# Designing a minibinder against ribosomal protein uS10

An aspartate lies amid leucine, isoleucine and valine on one strand of the small ribosomal subunit protein uS10, placing a negative charge in an otherwise hydrophobic stretch. This protein was the target for an 81-residue minibinder.

Target sequence: MANKKIRIRLKAYEHRTLDTAAEKIVETATRTGASVAGPVPLPTERSLYTVIRATHKYKDSREQFEMRTHKRLIDIVNPTQKTVDALMKLDLPSGVNVEIKL

Starting binder sequence: PRVVVVSLEEFVRMAREYLDQIPDEEDRANFRIIVESFLEMEEEAEGPFSLYNLVPLPGRTIRLRAVREAPDRIRVIVEDQ

In silico complex, binder last:
Amino acid sequence: MANKKIRIRLKAYEHRTLDTAAEKIVETATRTGASVAGPVPLPTERSLYTVIRATHKYKDSREQFEMRTHKRLIDIVNPTQKTVDALMKLDLPSGVNVEIKL
Amino acid sequence: PRVVVVSLEEFVRMAREYLDQIPDEEDRANFRIIVESFLEMEEEAEGPFSLYNLVPLPGRTIRLRAVREAPDRIRVIVEDQ
């Protein structure tokens, strides 16, 4: 029997949404008999945006805001076909980017 | 539930000793992969984090969870059914 691992990377701008998705994946994998490692937080990706607003009474009205991409890593160990099928059907919150490596 | 706090080095040593005690070949292989996954995640993780490892060990009904509280401080939670 080959022991396999599915590695799932989750990305989202809102950590709450990300944690919800991670919980669903862990529950689904556990319920179908697979073992789970994680979810583990990966370094947050930061993007800075400078927005120049129309000048009013202030000097140069510039604002910077930061977009943070939160990331989680999950390994599913010894997934069954049932595990794979359930994961494919899983409804994840919108705004979560999922990358699966087999 | 029992809680043991260990270093990463101690965790690895404990995991290897436990691995040798698992009689079923498939269960042993699965546990090995779990430990390897944990170590790989340690390399990628940012700072202290909580890590839930649900290791169903058939025949023993013992579950191990590991929570990394600091770079060299791992709390191992042993759940005996």

All structures and effects on binding described here came from computational prediction, and none was measured at the bench. Each design made one swap in the running best, initially the starting binder, and was compared with it. A swap was carried forward only if it improved the prediction.

## Design 1: F49S

F49, on the binder's second strand, became serine. It had no assignable target contacts, because the starting binder could not be placed reliably on uS10. Swapping in F49S was predicted to leave a weaker binder. The variant's placement was also uncertain, so a loss of aromatic packing was only a possible reason.

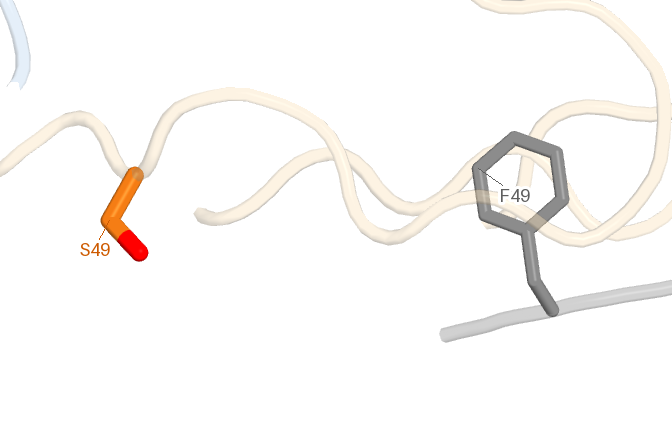
Binder swap F49S, with the old side chain in gray and the new one in orange; target residues, blue when present, were too distant to draw. Throughout, dashed lines are the polar contacts of just the one model drawn; the text goes by what most predictions agree on, which may be fewer bonds.

## Design 2: A45G

Glycine replaced A45, a binder loop residue with no established partner on the target. The A45G variant was expected to bind less tightly than the running best. No dependable complex emerged. Glycine lets a backbone adopt more conformations, which may have made the loop harder to hold in place.

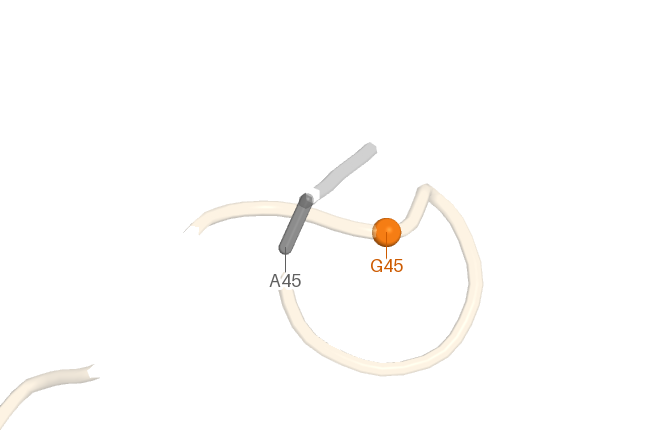
Binder swap A45G, with no target residue near enough to show.

## Design 3: I33K

I33, on the binder's second helix, was changed to lysine; what it had touched was unknown. With I33K, predicted engagement with the target was impaired. The lysine could not be assigned a trustworthy contact either. Putting a charge in place of a branched hydrocarbon may have interrupted a hydrophobic face of the helix.

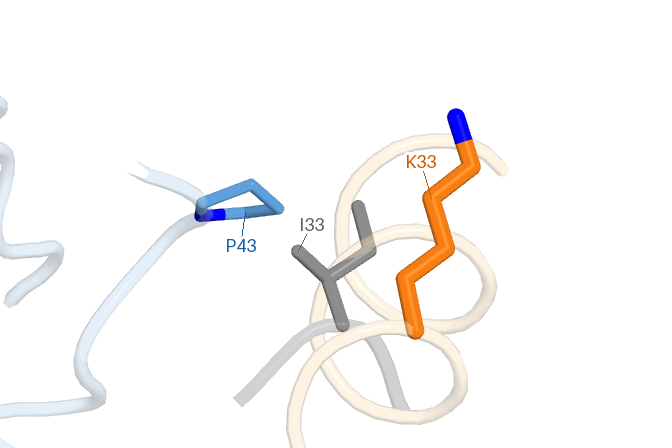
Binder swap I33K, shown with target P43.

## Design 4: Y52D

Aspartate took the place of Y52, a residue of the binder's second strand whose contacts were unresolved. Swapping in Y52D gave a weaker binder in the model. Its position on the target stayed unsettled. Aspartate lacks tyrosine's broad ring and generally suits strands poorly, and either difference could have mattered.

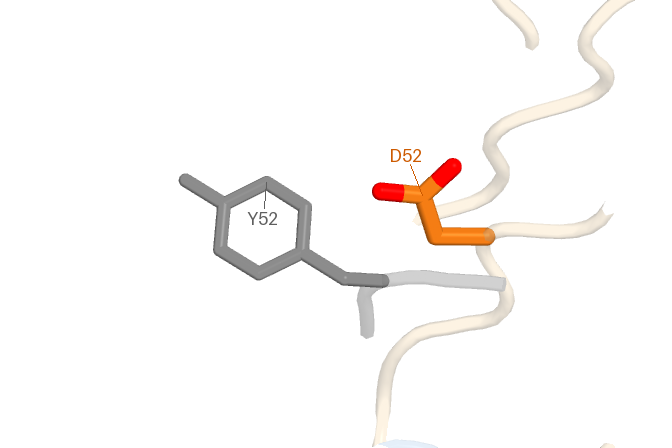
Binder swap Y52D, with no target residue within drawing distance.

## Design 5: L51H

L51, on the same binder strand and likewise without known contacts, became histidine. The L51H variant was predicted to hold the target less tightly than the running best. There was no reliable interface to inspect, though a polar ring was plausibly a poor substitute wherever leucine had packed.

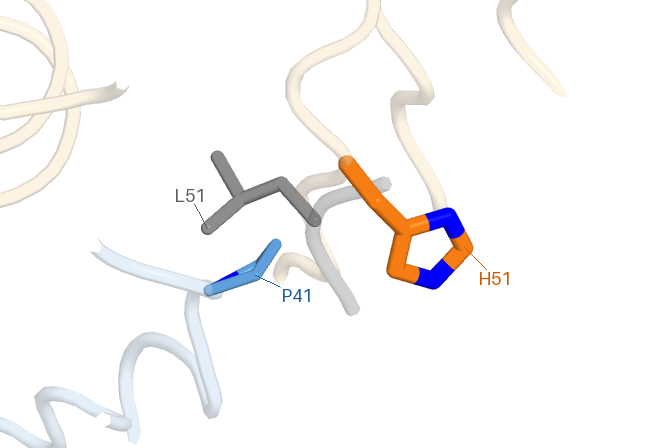
Binder swap L51H, shown with target P41.

## Design 6: M41D

M41, on the binder's second helix, had no defined target partner and was swapped for aspartate. When the binder took on M41D, its computed engagement fell. The docking remained doubtful. A short, charged side chain may have been unable to replace the flexible hydrophobic surface of methionine.

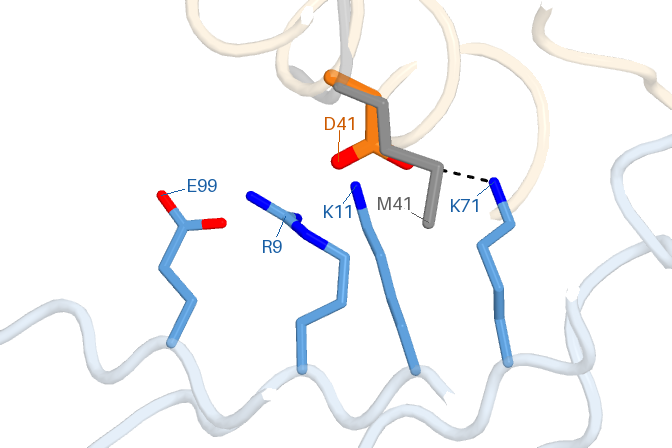
Binder swap M41D, shown with target R9, K11, K71 and E99.

## Design 7: A29S

Serine added a hydroxyl at A29, a position on the binder's second helix with undetermined contacts. Swapping in A29S was expected to weaken binding. No credible binding arrangement appeared. Serine favors helices less than alanine does, so the cost may have arisen within the binder's own fold.

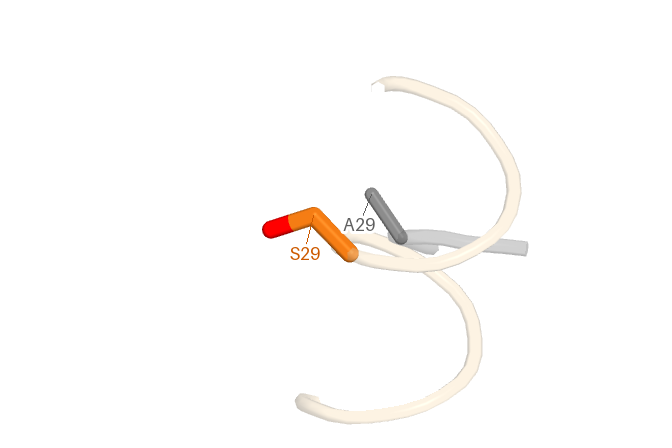
Binder swap A29S, with no target residue close enough to appear.

## Design 8: L54P

L54, on the binder's second strand, was replaced with proline; the leucine had no known target neighbors. The L54P variant was modelled as binding less tightly than the running best. Its contacts could not be trusted. Proline restricts the backbone and lacks an amide hydrogen, so it may have disturbed the strand.

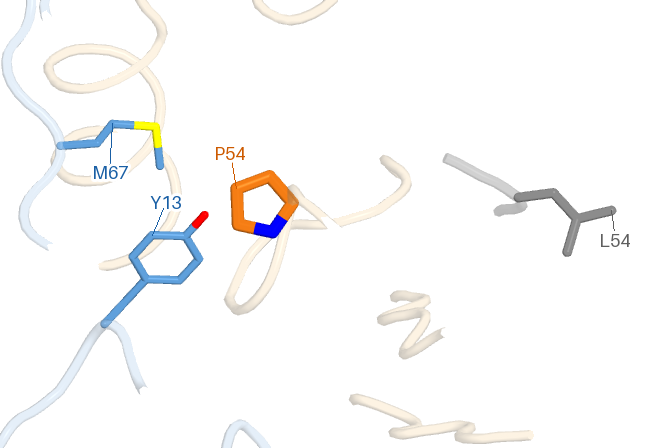
Binder swap L54P, shown with target Y13 and M67.

## Design 9: M41K

The binder's helical M41, still without an assigned partner, became lysine. With M41K, engagement with the target was predicted to suffer. The complex was again uncertain. Since both a negative and a positive side chain had fared worse here, the loss of hydrophobic character was a likelier cause than the sign of the charge.

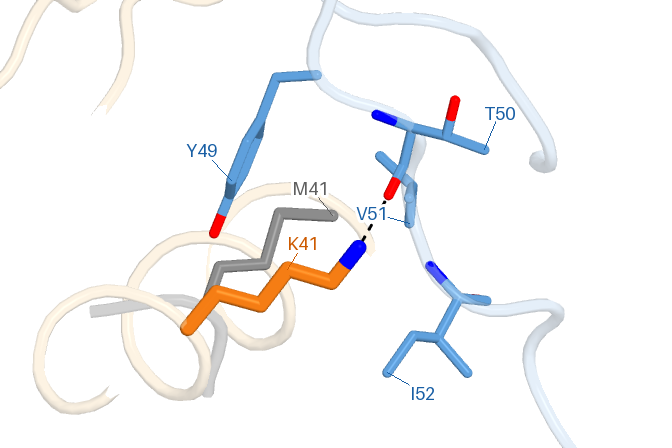
Binder swap M41K, shown with target Y49, T50, V51 and I52.

## Design 10: Y52N

Asparagine replaced the binder's strand residue Y52, whose contacts remained unknown. Swapping in Y52N left a weaker predicted binder. It found no convincing seat on uS10. Neutral asparagine had now lost ground as aspartate did, suggesting that tyrosine's ring or its preference for strands was useful.

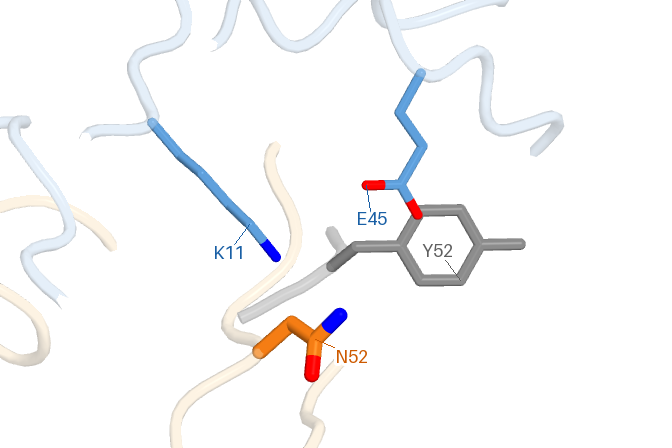
Binder swap Y52N, shown with target K11 and E45.

## Design 11: F49D

F49, on the binder's second strand and with no contact established, was changed to aspartate. The F49D variant was expected to bind less tightly than the running best. Its orientation was unresolved. Like serine, aspartate put a small polar group where a large nonpolar ring had been, possibly leaving a gap in the packing.

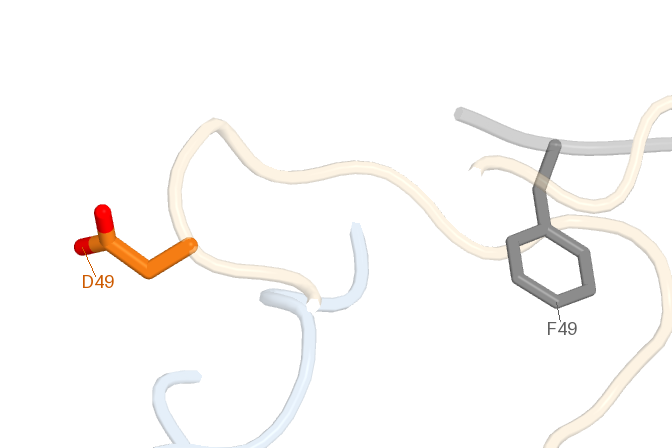
Binder swap F49D, with no target residue near enough to draw.

## Design 12: A45S

The binder's loop residue A45, which had no identifiable partner, became serine. Once the binder took on A45S, its modelled engagement was reduced. No dependable contacts explained this. Glycine and serine both have less nonpolar surface than alanine, hinting that the methyl group suited this loop.

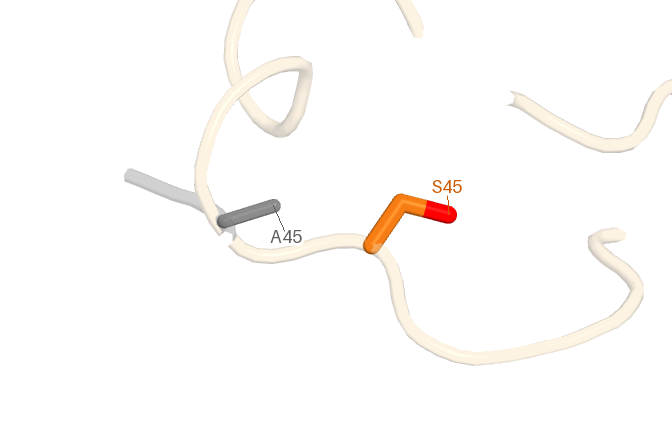
Binder swap A45S, with no target residue in range.

## Design 13: F49V

Valine was substituted for the binder's F49, a strand residue whose surroundings on the target were still undefined. Swapping in F49V was computed to give a weaker binder. Placement stayed unreliable. Valine is hydrophobic and well suited to strands, so the results with serine, aspartate and valine together suggested a need for phenylalanine's size or flat ring.

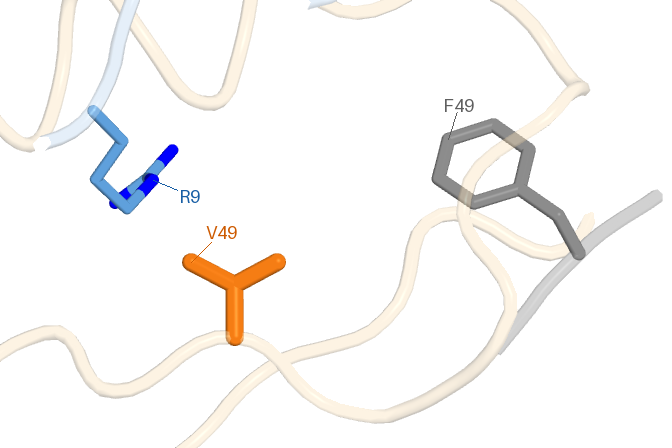
Binder swap F49V, shown with target R9.

## Design 14: L51R

Arginine replaced L51 on the binder's second strand, where no target contact had been defined. The L51R variant was predicted to bind more loosely than the running best. It offered no trustworthy interface. As with histidine, a polar side chain may have disrupted hydrophobic packing, perhaps within the binder itself.

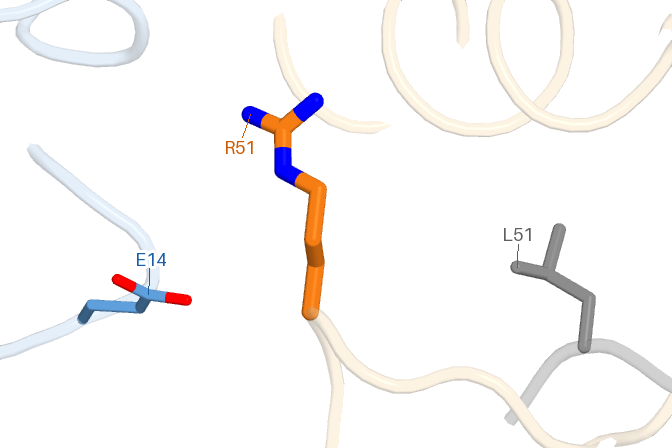
Binder swap L51R, shown with target E14.

## Design 15: A29T

A29, on the binder's second helix and without a known partner, became threonine. With A29T, expected engagement with the target was impaired. The binding geometry remained in doubt. Threonine and serine both add a hydroxyl and form helices less readily than alanine, which could have accounted for both results.

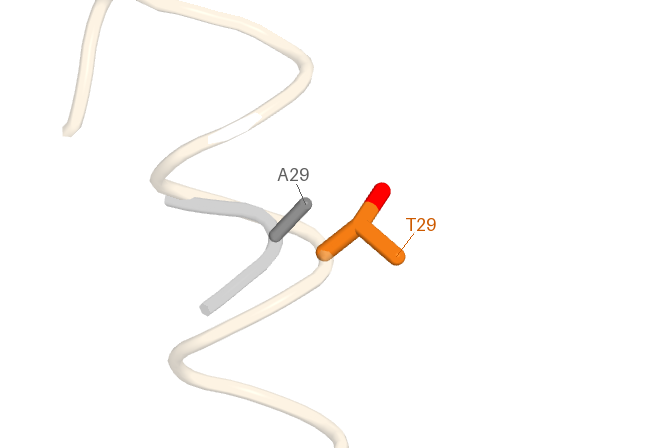
Binder swap A29T, with no target residue close enough to show.

## Design 16: E44K

Lysine reversed the charge of E44, at the end of the binder's second helix, where contacts were undetermined. Swapping in E44K was predicted to leave a weaker binder. With neither version reliably docked, contacts could not explain the difference. The starting sequence remained the running best.

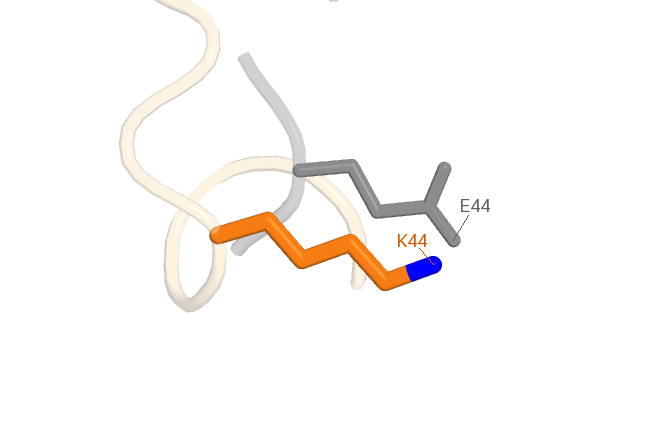
Binder swap E44K, with no target residue within drawing distance.

## Design 17: L54K

L54, on the binder's second strand and still without assigned contacts, became lysine. The L54K variant was expected to bind far more tightly than the running best, and the swap was carried forward.

The binder now had a credible position on uS10, yet K54 only grazed target S35, too little to explain so large a gain. One possibility was that replacing an exposed leucine with a charged residue discouraged competing orientations. Unlike proline, lysine could do so while keeping the strand's normal backbone hydrogen bonding.

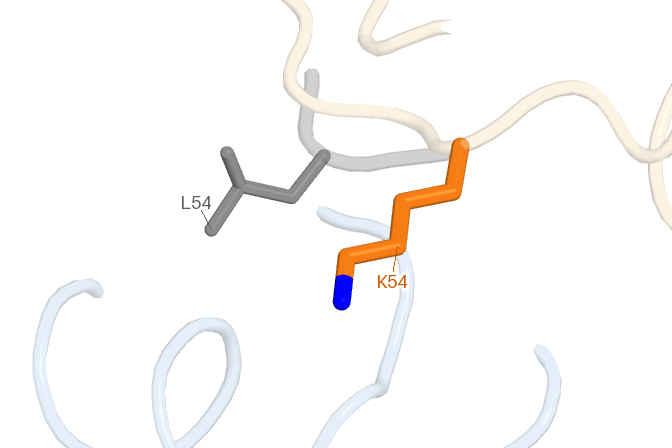
Binder swap L54K, with no target residue near enough to draw.

## Design 18: E40P

Proline replaced E40, on the binder's second helix, which had formed a salt bridge with target R7. When the binder took on E40P, its predicted engagement was severely impaired, and the L54K design stayed the running best.

The variant could no longer be placed with confidence. Proline removed the negative charge, but it also cannot donate the backbone hydrogen bond that a helix requires. A distorted helix was therefore a plausible cause, although this swap could not separate that effect from the loss of the salt bridge.

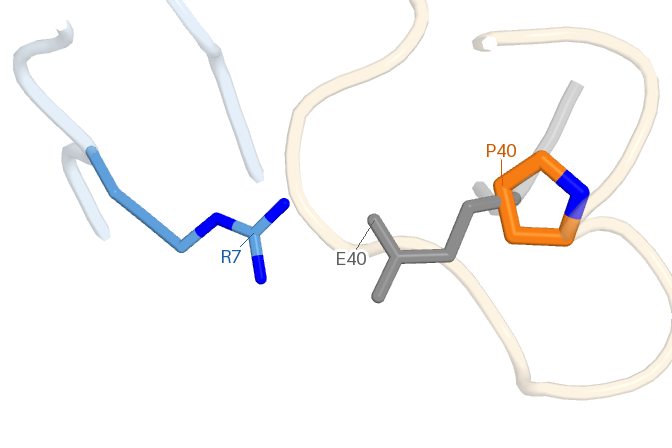
Binder swap E40P, shown with target R7.

## Design 19: N53A

N53, beside K54 on the binder's second strand, was shortened to alanine. The asparagine had hydrogen-bonded to target S35 and rested against it. Swapping in N53A was predicted to leave a stronger binder, and it was kept along with L54K.

A53 made only glancing contact with target S35. Elsewhere, binder I34 gained packing against target D75, while the salt bridge between binder E40 and target R7 disappeared. The smaller side chain may have let the binder settle into a better fit along its helix. The prediction improved without that salt bridge, which suggested that E40P had done its harm largely through the backbone.

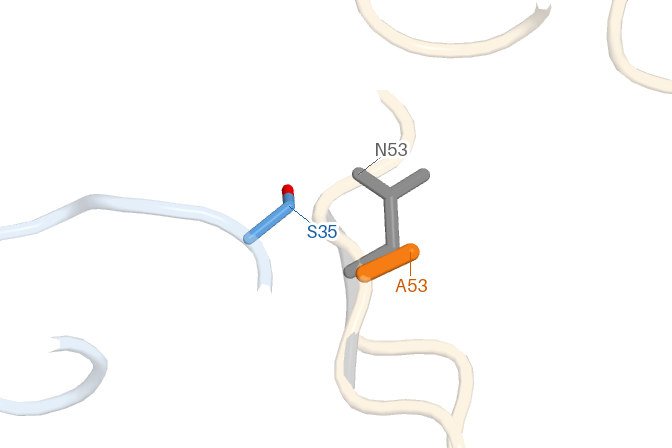
Binder swap N53A, shown with target S35.

## The final design

The best design overall carried L54K and N53A. It was predicted to bind far better than the starting sequence, and its interface was modelled with confidence.

Final binder sequence: PRVVVVSLEEFVRMAREYLDQIPDEEDRANFRIIVESFLEMEEEAEGPFSLYAKVPLPGRTIRLRAVREAPDRIRVIVEDQ

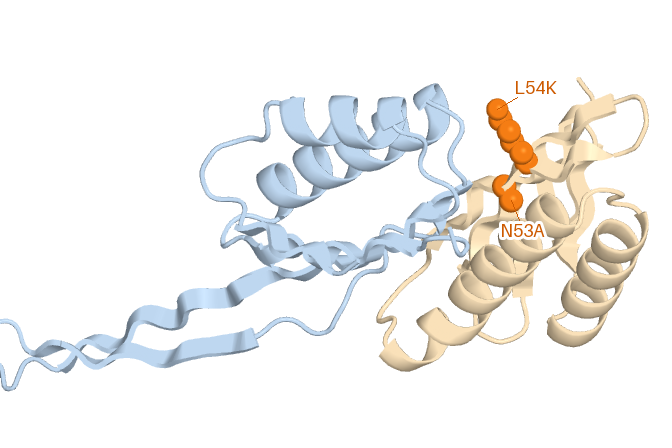
The whole final complex, with the target in pale blue, the binder in pale orange and the side chains changed by L54K and N53A as orange spheres.

## What uS10 wanted from a binder

The predictions favored a helix laid across the target's strands around D75, the aspartate with hydrophobic neighbors. Binder S37 supplied a small polar side chain there and hydrogen-bonded to target D75 and K5. Nonpolar side chains flanked it: binder I34 lay against target S35, V36, A37, D75 and V77, and binder M41 reached target A37, V40, L73, I74 and D75. Binder I33 met target K5 and V77, while the polar N30 rested against target V77 and N78.

They also favored a strand running along the target's own. Binder Y52 and S50 made backbone hydrogen bonds to target V36 and G38, respectively. In the adjoining loop, binder E46 made another to target P41 and leaned against L42 and P43. Aromatic side chains suited this strand, with binder F49 against target V40 and binder Y52 against target V26, T30 and V36. At the rim near target S35, alanine was preferred to asparagine at binder position 53, and lysine to leucine at 54.

The predictions disfavored charges at binder positions 33 and 41, smaller replacements for the rings at 49 and 52, polar residues at 51, and proline at 40 or 54. The swaps tried at 29, 44 and 45 also lost ground. Apart from E40P, these cautions came from comparing uncertain complexes and so were tentative. Overall, the predictions favored intact backbone structure and hydrophobic packing around a polar center, even at the price of a hydrogen bond or salt bridge at the edge.